Side-chain swaps in a nanobody against a YlxR domain protein

The target is a bacterial YlxR domain-containing protein, and the sequence shown may be just one domain of it. The site is a helical surface that mixes hydrophobic, polar and charged side chains.

Target sequence: MGAKKGPRPKHVPQRTCVGCREVLAKRGLIRIVRTDGGVQLDKTGKLAGRGAYLHDKRSCWEKAIQRGSLARNLKIELTETDQANLIKWMDELPAEDGSTGA

Starting nanobody (VHH): QVQLVETGGGLVQPGGSLRLSCTASGFVIRAFFMNWVRQAPGKGLEWLSRINGLSGSTKYADSVKGRFTISRDNAKNTLYLQMNSLQPDDTAVYFCARGHGDDDTNPDGFDSWGQGTQVTVSS

This is the structural model for those sequences.
Amino acid sequence: MGAKKGPRPKHVPQRTCVGCREVLAKRGLIRIVRTDGGVQLDKTGKLAGRGAYLHDKRSCWEKAIQRGSLARNLKIELTETDQANLIKWMDELPAEDGSTGA
Amino acid sequence: QVQLVETGGGLVQPGGSLRLSCTASGFVIRAFFMNWVRQAPGKGLEWLSRINGLSGSTKYADSVKGRFTISRDNAKNTLYLQMNSLQPDDTAVYFCARGHGDDDTNPDGFDSWGQGTQVTVSS
Repeated sequence: MGAKKGPRPKHVPQRTCVGCREVLAKRGLIRIVRTDGGVQLDKTGKLAGRGAYLHDKRSCWEKAIQRGSLARNLKIELTETDQANLIKWMDELPAEDGSTGA
Repeated sequence: QVQLVETGGGLVQPGGSLRLSCTASGFVIRAFFMNWVRQAPGKGLEWLSRINGLSGSTKYADSVKGRFTISRDNAKNTLYLQMNSLQPDDTAVYFCARGHGDDDTNPDGFDSWGQGTQVTVSS
């Protein structure tokens, strides 16, 4: 997506999914925000702080968590609580393709 | 604060079985790749197996494939290694270790290690 760039529109920022590293429009992206109390799910886009974006797909979340790209993008070490919360949020995502557990 | 503690080692006769446990604290094992590694007397580290904490997918070194099974219990934050058909060449200190990469089986890349548990296979 390296076509010609016009003026920077304020209403359509592009974001990179830290799991799959694709640059996409905002649809289907979930924002995770670094706060003093740990990472938070930013459903409204209004939370202050350094944020990272993930598709609403489990495969993107798995990559971001296990390969360390989320922690790197947020510039933190994820605590045990952060890890548990991220996994919980990933588990609440719709199943993509019926992967077998085990 | 991150800690791994192996248990379940011991003396076993050739052909016997053991199950090793590795209890983790300070992190959630489901968020990582978890590994088993051993060190035989006078030898270097030998990677044996890993499990992807999220997907459950496993990988094994050829030397243990078919005899050893890696598994985990996420509720107990515990990693296991079921070892069957043990032979004297399996005598070693066995370690669990935390990994980050998706295919890195090189022990130099593991960032947390337990103290190890001795397994001795002898008649």

Every structure and effect reported here comes from a computed model of the interface, not from measurement. Residues are numbered sequentially along each chain, not by an antibody scheme. All swaps are in the binder, whose variable loops are CDR1, CDR2 and CDR3. Each mutant is made from, and compared with, the best design so far, called the working design.

Q: Binder Gly101 in CDR3 has no steady contact with the target. Does Gly101→Asp compromise predicted binding?

A: No, it roughly matches the starting design, which remains the working design. Asp101 finds no steady partner either, and binder Val28 loses its contact with target Glu80 at no evident cost.

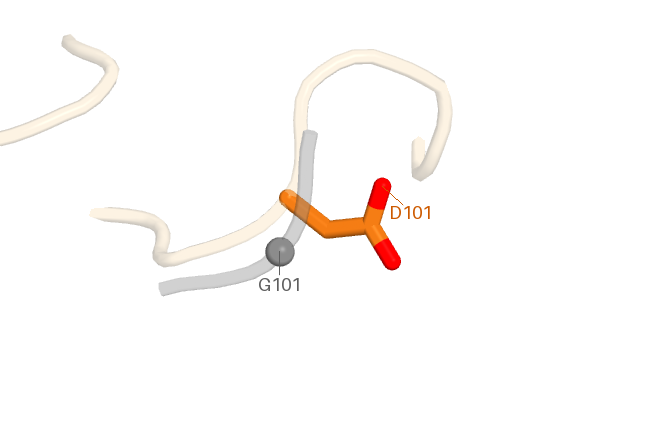
Gly101→Asp, with the old side chain gray and the new one orange; target residues, blue in close-ups, are too distant to appear here. The close-ups each come from a single predicted structure, whose polar contacts are dashed; some don't hold up in repeat predictions, and the text doesn't count them.

Q: Binder Phe32 in CDR1 rests against target Gln83. What is the predicted binding outcome of Phe32→Thr?

A: A reduction. The mutant cannot be placed reliably on the target, so its contacts are unknown. The ring may supply contact surface or loop support that a small threonine cannot.

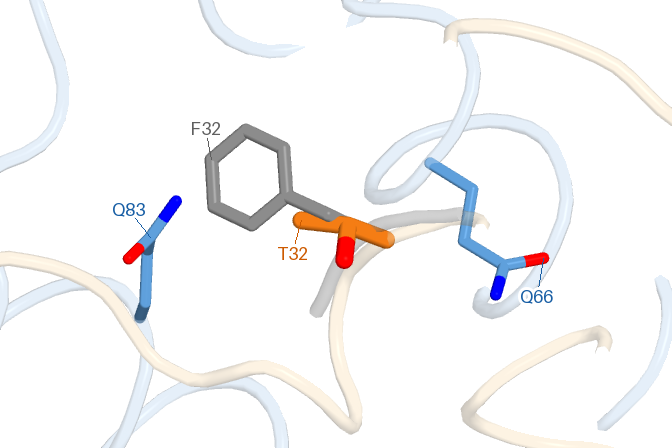
Phe32→Thr beside target Gln66 and Gln83.

Q: Binder Val28 in CDR1 contacts target Glu80 and Gln83, Leu54 in CDR2 lies against target Glu62, Gln66, Ile87 and Met90, and His100 in CDR3 grazes target Gln66 and Arg67. Should we expect a mutant with Val28→His, Leu54→His and His100→Gln to bind worse than the working design?

A: Yes, it is predicted to bind worse, and no dependable arrangement emerges. A polar histidine at 54 may suit target Ile87 and Met90 poorly, but the three swaps cannot be separated.

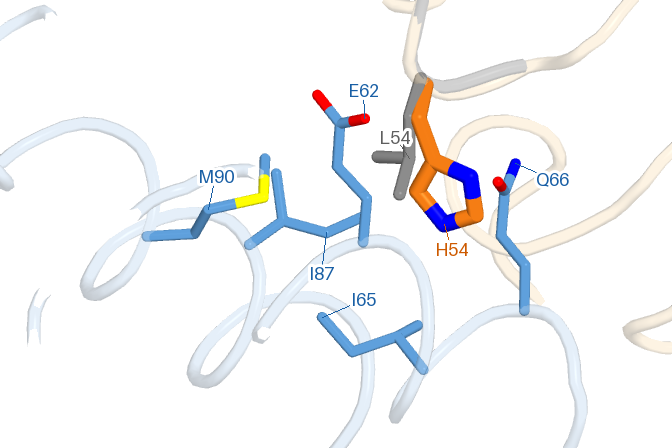
Leu54→His, laid onto the earlier design's pose, with target Glu62, Ile65, Gln66, Ile87 and Met90.

Q: In CDR1, binder Ala31 touches target Gln83 and Phe33 leans on target Gln66, while Leu54 keeps the contacts just described. Do Ala31→Trp, Phe33→Thr and Leu54→His together compromise predicted binding?

A: Yes, they do, and the binder's placement becomes uncertain. Tryptophan may crowd position 31, and histidine again replaces a hydrophobic leucine, though neither effect is isolated.

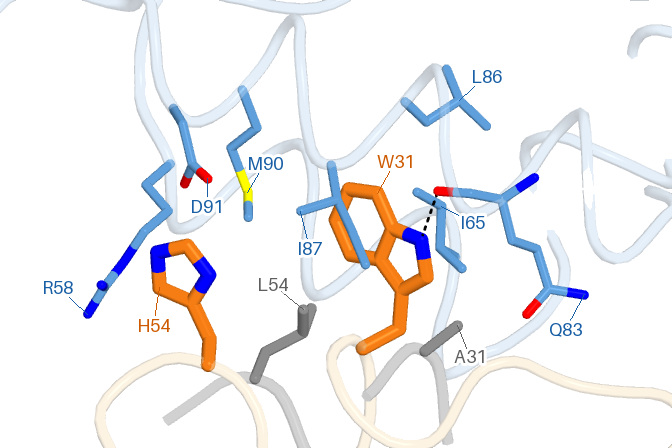
Ala31→Trp and Leu54→His among target residues including Ile65, Gln83, Leu86, Ile87 and Met90.

Q: What is the predicted outcome of Phe33→Thr alone, which removes the binder ring lying against target Gln66?

A: An improvement, and this mutant becomes the working design. Thr33 only brushes Gln66, so added contact does not explain the gain. A small polar side chain may sit more comfortably beside the glutamine's amide. The previous loss therefore probably comes from Trp31, His54 or both.

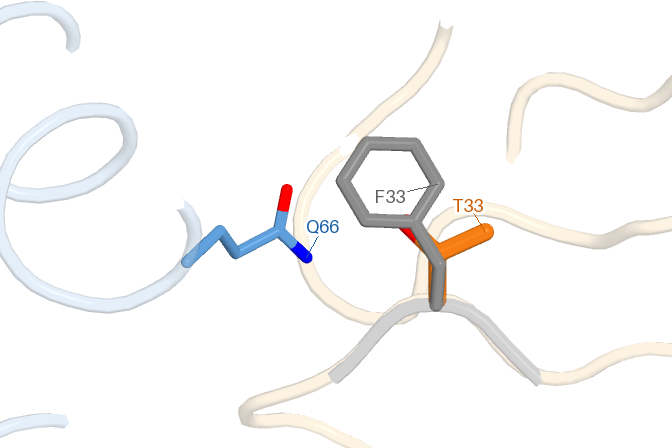
Phe33→Thr beside target Gln66.

Q: Binder Ser55 in CDR2 has no consistent target partner. Is the Ser55→Thr mutant expected to bind worse than the working design?

A: No, about the same, and the swap is not kept. Thr55 adds a methyl group and just reaches target Glu62, apparently too lightly to matter.

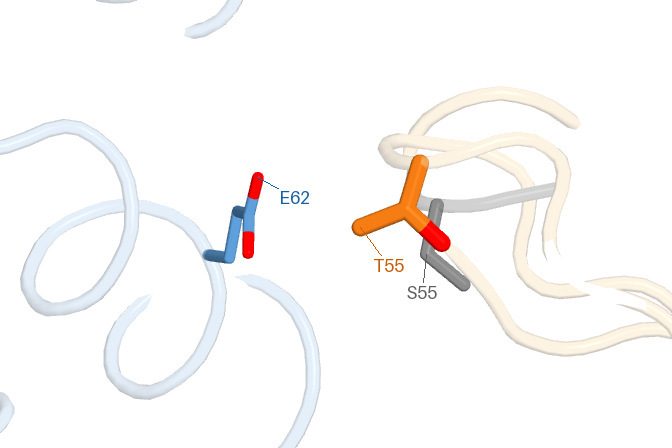
Ser55→Thr beside target Glu62.

Q: Binder Arg30 in CDR1 lies along target Ile87 and forms a salt bridge with target Asp91, despite the nearby positive charge of target Arg58. Does Arg30→His compromise predicted binding?

A: Yes, severely, and the model yields no trustworthy complex. Histidine is shorter and mostly neutral, so it probably cannot replace the charge pairing with Asp91.

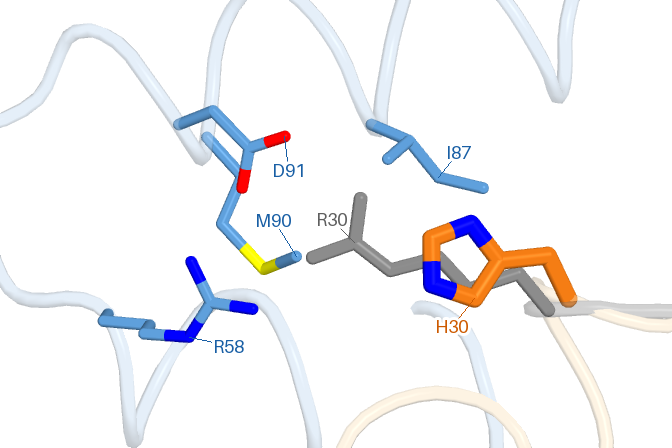
Arg30→His with target Arg58, Ile87, Met90 and Asp91.

Q: Binder Val28 contacts target Glu80 and Gln83, Thr33 brushes target Gln66, and Asn106 in CDR3 has no steady partner. What is the predicted outcome of Val28→Leu, Thr33→Tyr and Asn106→Asp?

A: A reduction. Leu28 extends to target Ala84, Tyr33 presses on target Gln66, and Asp106 remains unengaged. More contact is evidently not enough. The restored ring at 33 is a plausible cause, since threonine outperforms phenylalanine there, but it is not tested alone.

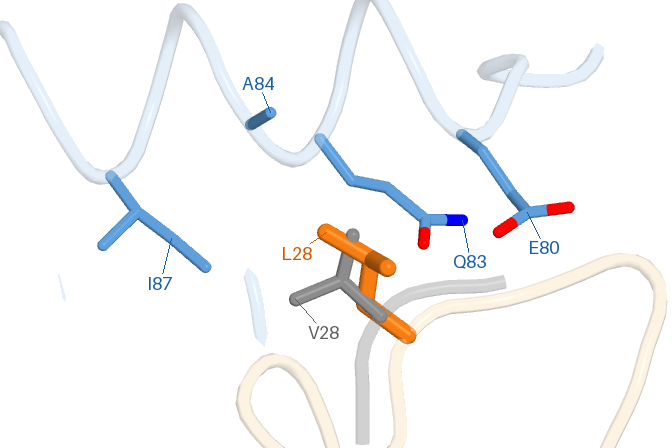
Val28→Leu with target Glu80, Gln83, Ala84 and Ile87.

Q: Binder Val28 also makes a backbone hydrogen bond to target Gln83, while Ser55 and Thr58 in CDR2 lack steady contacts. Should we expect weaker binding from Val28→Leu, Ser55→Thr and Thr58→Ile?

A: No, predicted binding is better, and all three swaps are carried forward. Leu28 keeps that bond and adds target Ala84, Thr55 settles against target Glu62, and Ile58 has no steady partner. The backbones of binder Gly26 and Phe27 gain hydrogen bonds to target Glu80, while binder Phe32 leaves Gln83. A better-seated CDR1 may explain the gain, though no single swap can claim it.

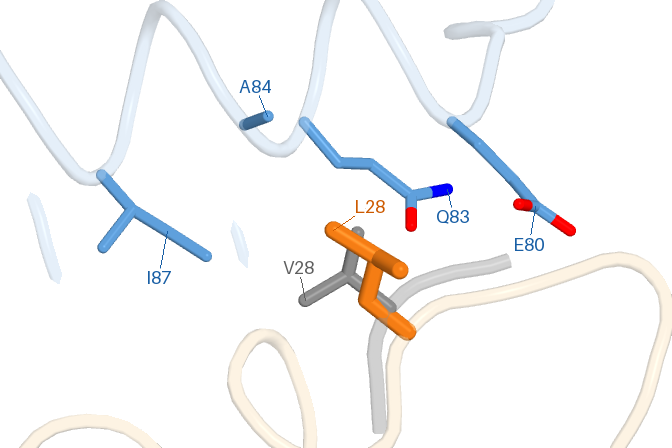
Val28→Leu beside target Glu80, Gln83, Ala84 and Ile87.

Q: Binder Leu54 now nestles among target Glu62, Ile65, Gln66, Ile87 and Met90. Does Leu54→Lys compromise predicted binding?

A: Yes, by a large margin, leaving no reliable binding geometry. Although Glu62 offers an opposite charge, burying lysine among two isoleucines and a methionine is probably too costly.

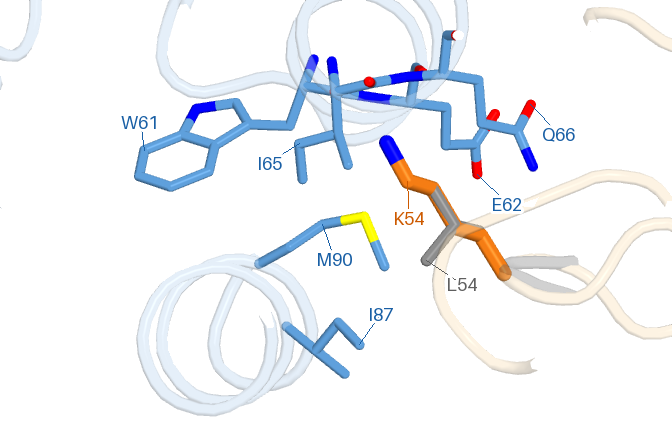
Leu54→Lys, laid onto the earlier design's pose, with target Trp61, Glu62, Ile65, Gln66, Ile87 and Met90.

Q: Binder Ala31 sets its methyl group against target Gln83. What is the predicted binding outcome of Ala31→Thr?

A: A large reduction, with the mutant's position on the target unresolved. Threonine is only modestly bigger, which suggests a tight space that tolerates branching or a hydroxyl poorly.

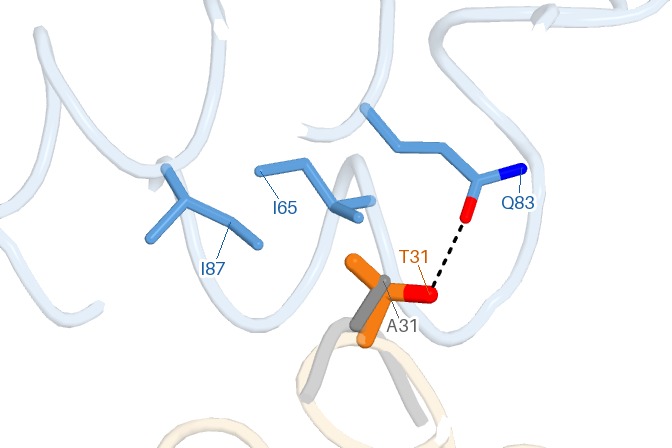
Ala31→Thr with target Ile65, Gln83 and Ile87.

Q: Binder Leu28 contacts target Glu80, Gln83 and Ala84, Ala31 meets target Gln83, and Thr55 meets target Glu62. Is a mutant with Leu28→Arg, Ala31→Phe and Thr55→Tyr expected to bind worse?

A: Yes, far worse, although its new contacts look attractive. Arg28 forms a salt bridge with Glu80, Phe31 reaches target Ile65, Leu78, Gln83, Leu86 and Ile87, and Tyr55 adds target Gln66. However, binder Phe27 loses its backbone bond to Glu80, and binder Leu54 loses Ile87. Bulk at 31 may displace its neighbours, but the other swaps could share the blame.

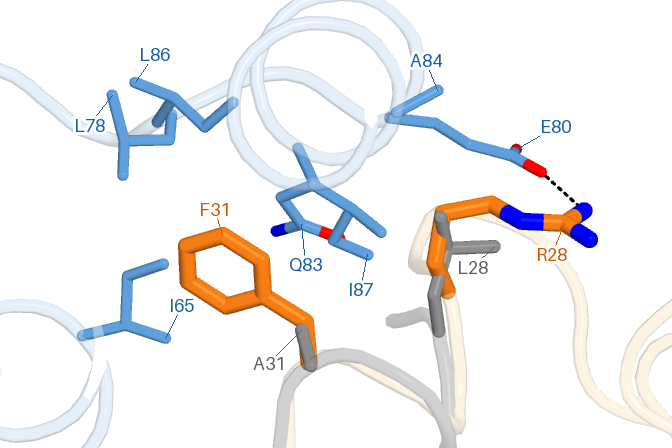
Leu28→Arg and Ala31→Phe with target residues including Ile65, Glu80, Gln83 and Ile87.

Q: Binder Phe27 in CDR1 bonds through its backbone to target Glu80. In CDR3, Gly101 now skims target Gln66 and Asp108 has no steady contact. Do Phe27→Tyr, Gly101→Arg and Asp108→Gly compromise predicted binding?

A: No, they improve it, and all three join the working design. Tyr27 keeps the backbone bond, Gly108 remains unengaged, and Arg101 lies against target Arg67. Arginines can stack despite their like charges, which may help here, but the contacts do not establish which swap matters.

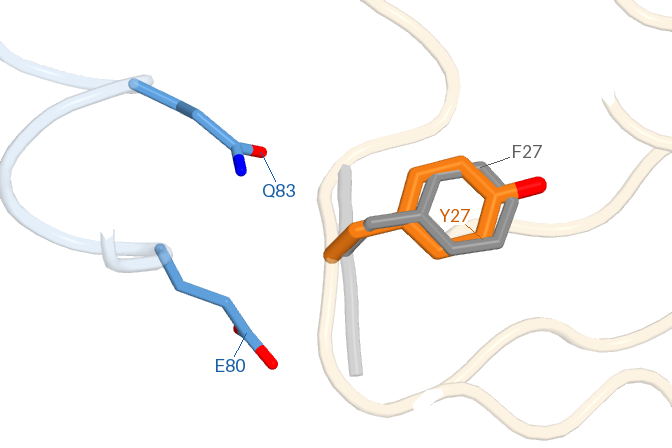
Phe27→Tyr with target Glu80 and Gln83.

Q: Binder Phe32 now rests on target Gln66, Thr33 grazes the same residue, and Leu54 occupies the patch around target Ile65, Ile87 and Met90. What is the predicted outcome of Phe32→Met, Thr33→Pro and Leu54→Thr?

A: A large reduction, with no convincing placement. Threonine may underfill the hydrophobic patch, while proline and the loss of the ring may distort CDR1. Their shares are unknown.

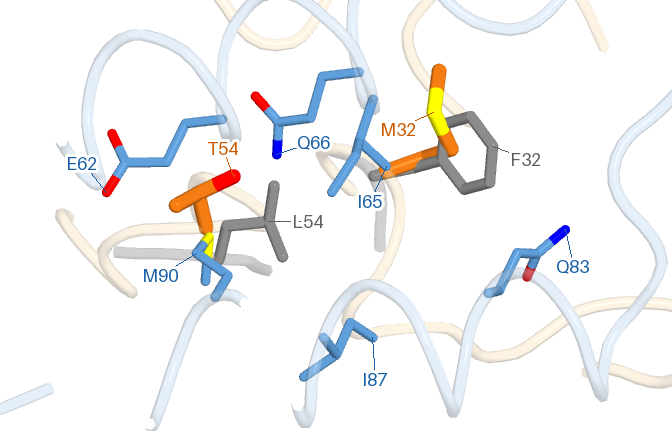
Leu54→Thr and Phe32→Met, laid onto the earlier design's pose, with target residues including Ile65, Gln66, Ile87 and Met90.

Q: Binder Arg101 sits against the likewise positive target Arg67. Should we expect the Arg101→Asp mutant to bind worse than the working design?

A: Yes, it is predicted to bind worse, even though Asp101 forms a salt bridge with Arg67. Charge pairing alone does not explain this. Arginine's longer contact surface may be worth more, or another acid may be unfavourable beside binder Asp102, Asp103 and Asp104.

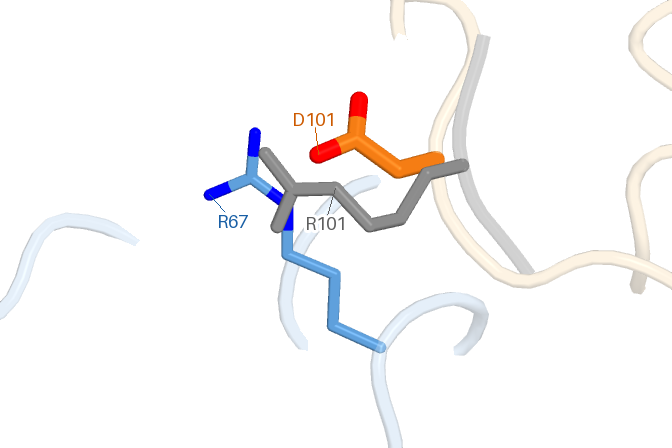
Arg101→Asp beside target Arg67.

Q: Binder Asp104 in CDR3 makes no lasting contact with the target. Does Asp104→Val compromise predicted binding?

A: No, it is an improvement, and Val104 enters the working design. It has no steady partner either, so the effect is probably indirect, perhaps through loop shape or charge. Binder Thr33 gains backbone and side-chain hydrogen bonds to target Gln66, while binder Leu54 loses contact with that glutamine.

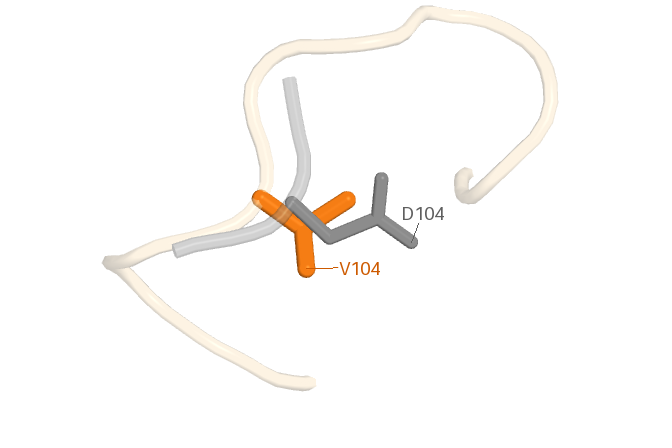
Asp104→Val, with no target residue near enough to be drawn.

Q: Binder Tyr27 has a backbone bond to target Glu80, Thr33 hydrogen-bonds to target Gln66, and Arg101 contacts target Arg67. What is the predicted outcome of Tyr27→Phe, Thr33→Tyr and Arg101→Asp?

A: A reduction. Phe27 keeps the backbone bond and Asp101 pairs with Arg67, but Tyr33 leans on Gln66 without the hydrogen bonds. Binder Leu54 regains Gln66, and binder Thr55 loses target Glu62. Earlier single swaps point to positions 33 and 101 as the likely causes.

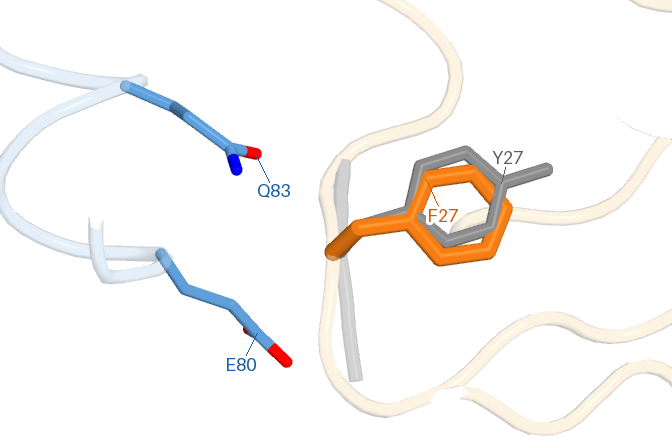
Tyr27→Phe with target Glu80 and Gln83.

The best design overall carries Phe27→Tyr, Val28→Leu, Phe33→Thr, Ser55→Thr, Thr58→Ile, Gly101→Arg, Asp104→Val and Asp108→Gly. Its interface is modelled with confidence, and its predicted binding is far better than the start's.

Final sequence: QVQLVETGGGLVQPGGSLRLSCTASGYLIRAFTMNWVRQAPGKGLEWLSRINGLTGSIKYADSVKGRFTISRDNAKNTLYLQMNSLQPDDTAVYFCARGHRDDVTNPGGFDSWGQGTQVTVSS

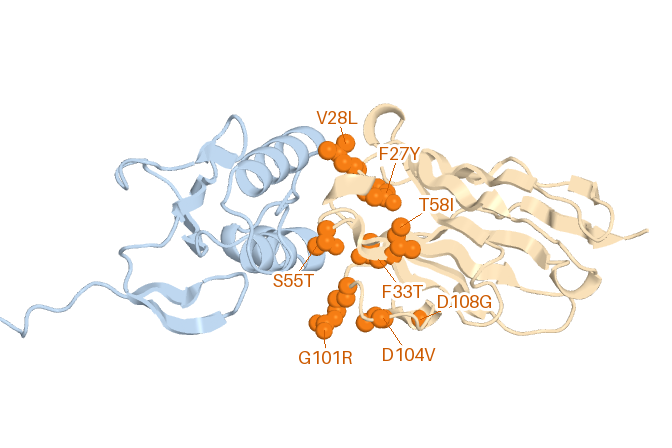
The final complex, with the target pale blue, the binder pale orange and side chains that differ from the start as orange spheres.

Against this target, the predictions favor a hydrophobic leucine at binder position 54 to cover target Ile65, Ile87 and Met90, a long positive arginine at 30 to reach target Asp91, and a small alanine at 31 against target Gln83. A single swap at each of these positions brings a large predicted loss.

Around that core, they favor keeping the ring at binder position 32, with a small hydrogen-bonding threonine at 33 that joins binder Asn52 in engaging target Gln66. The backbone of binder residues 26 to 28 bonds to target Glu80 and Gln83, though Tyr27 and Leu28 are supported only in combination with other swaps. In CDR3, they prefer arginine to aspartate at 101 and valine to aspartate at 104. They argue against charged or polar residues at 54, extra bulk at 31, aromatic rings at 33, and trusting a swap merely because it adds contacts or a salt bridge.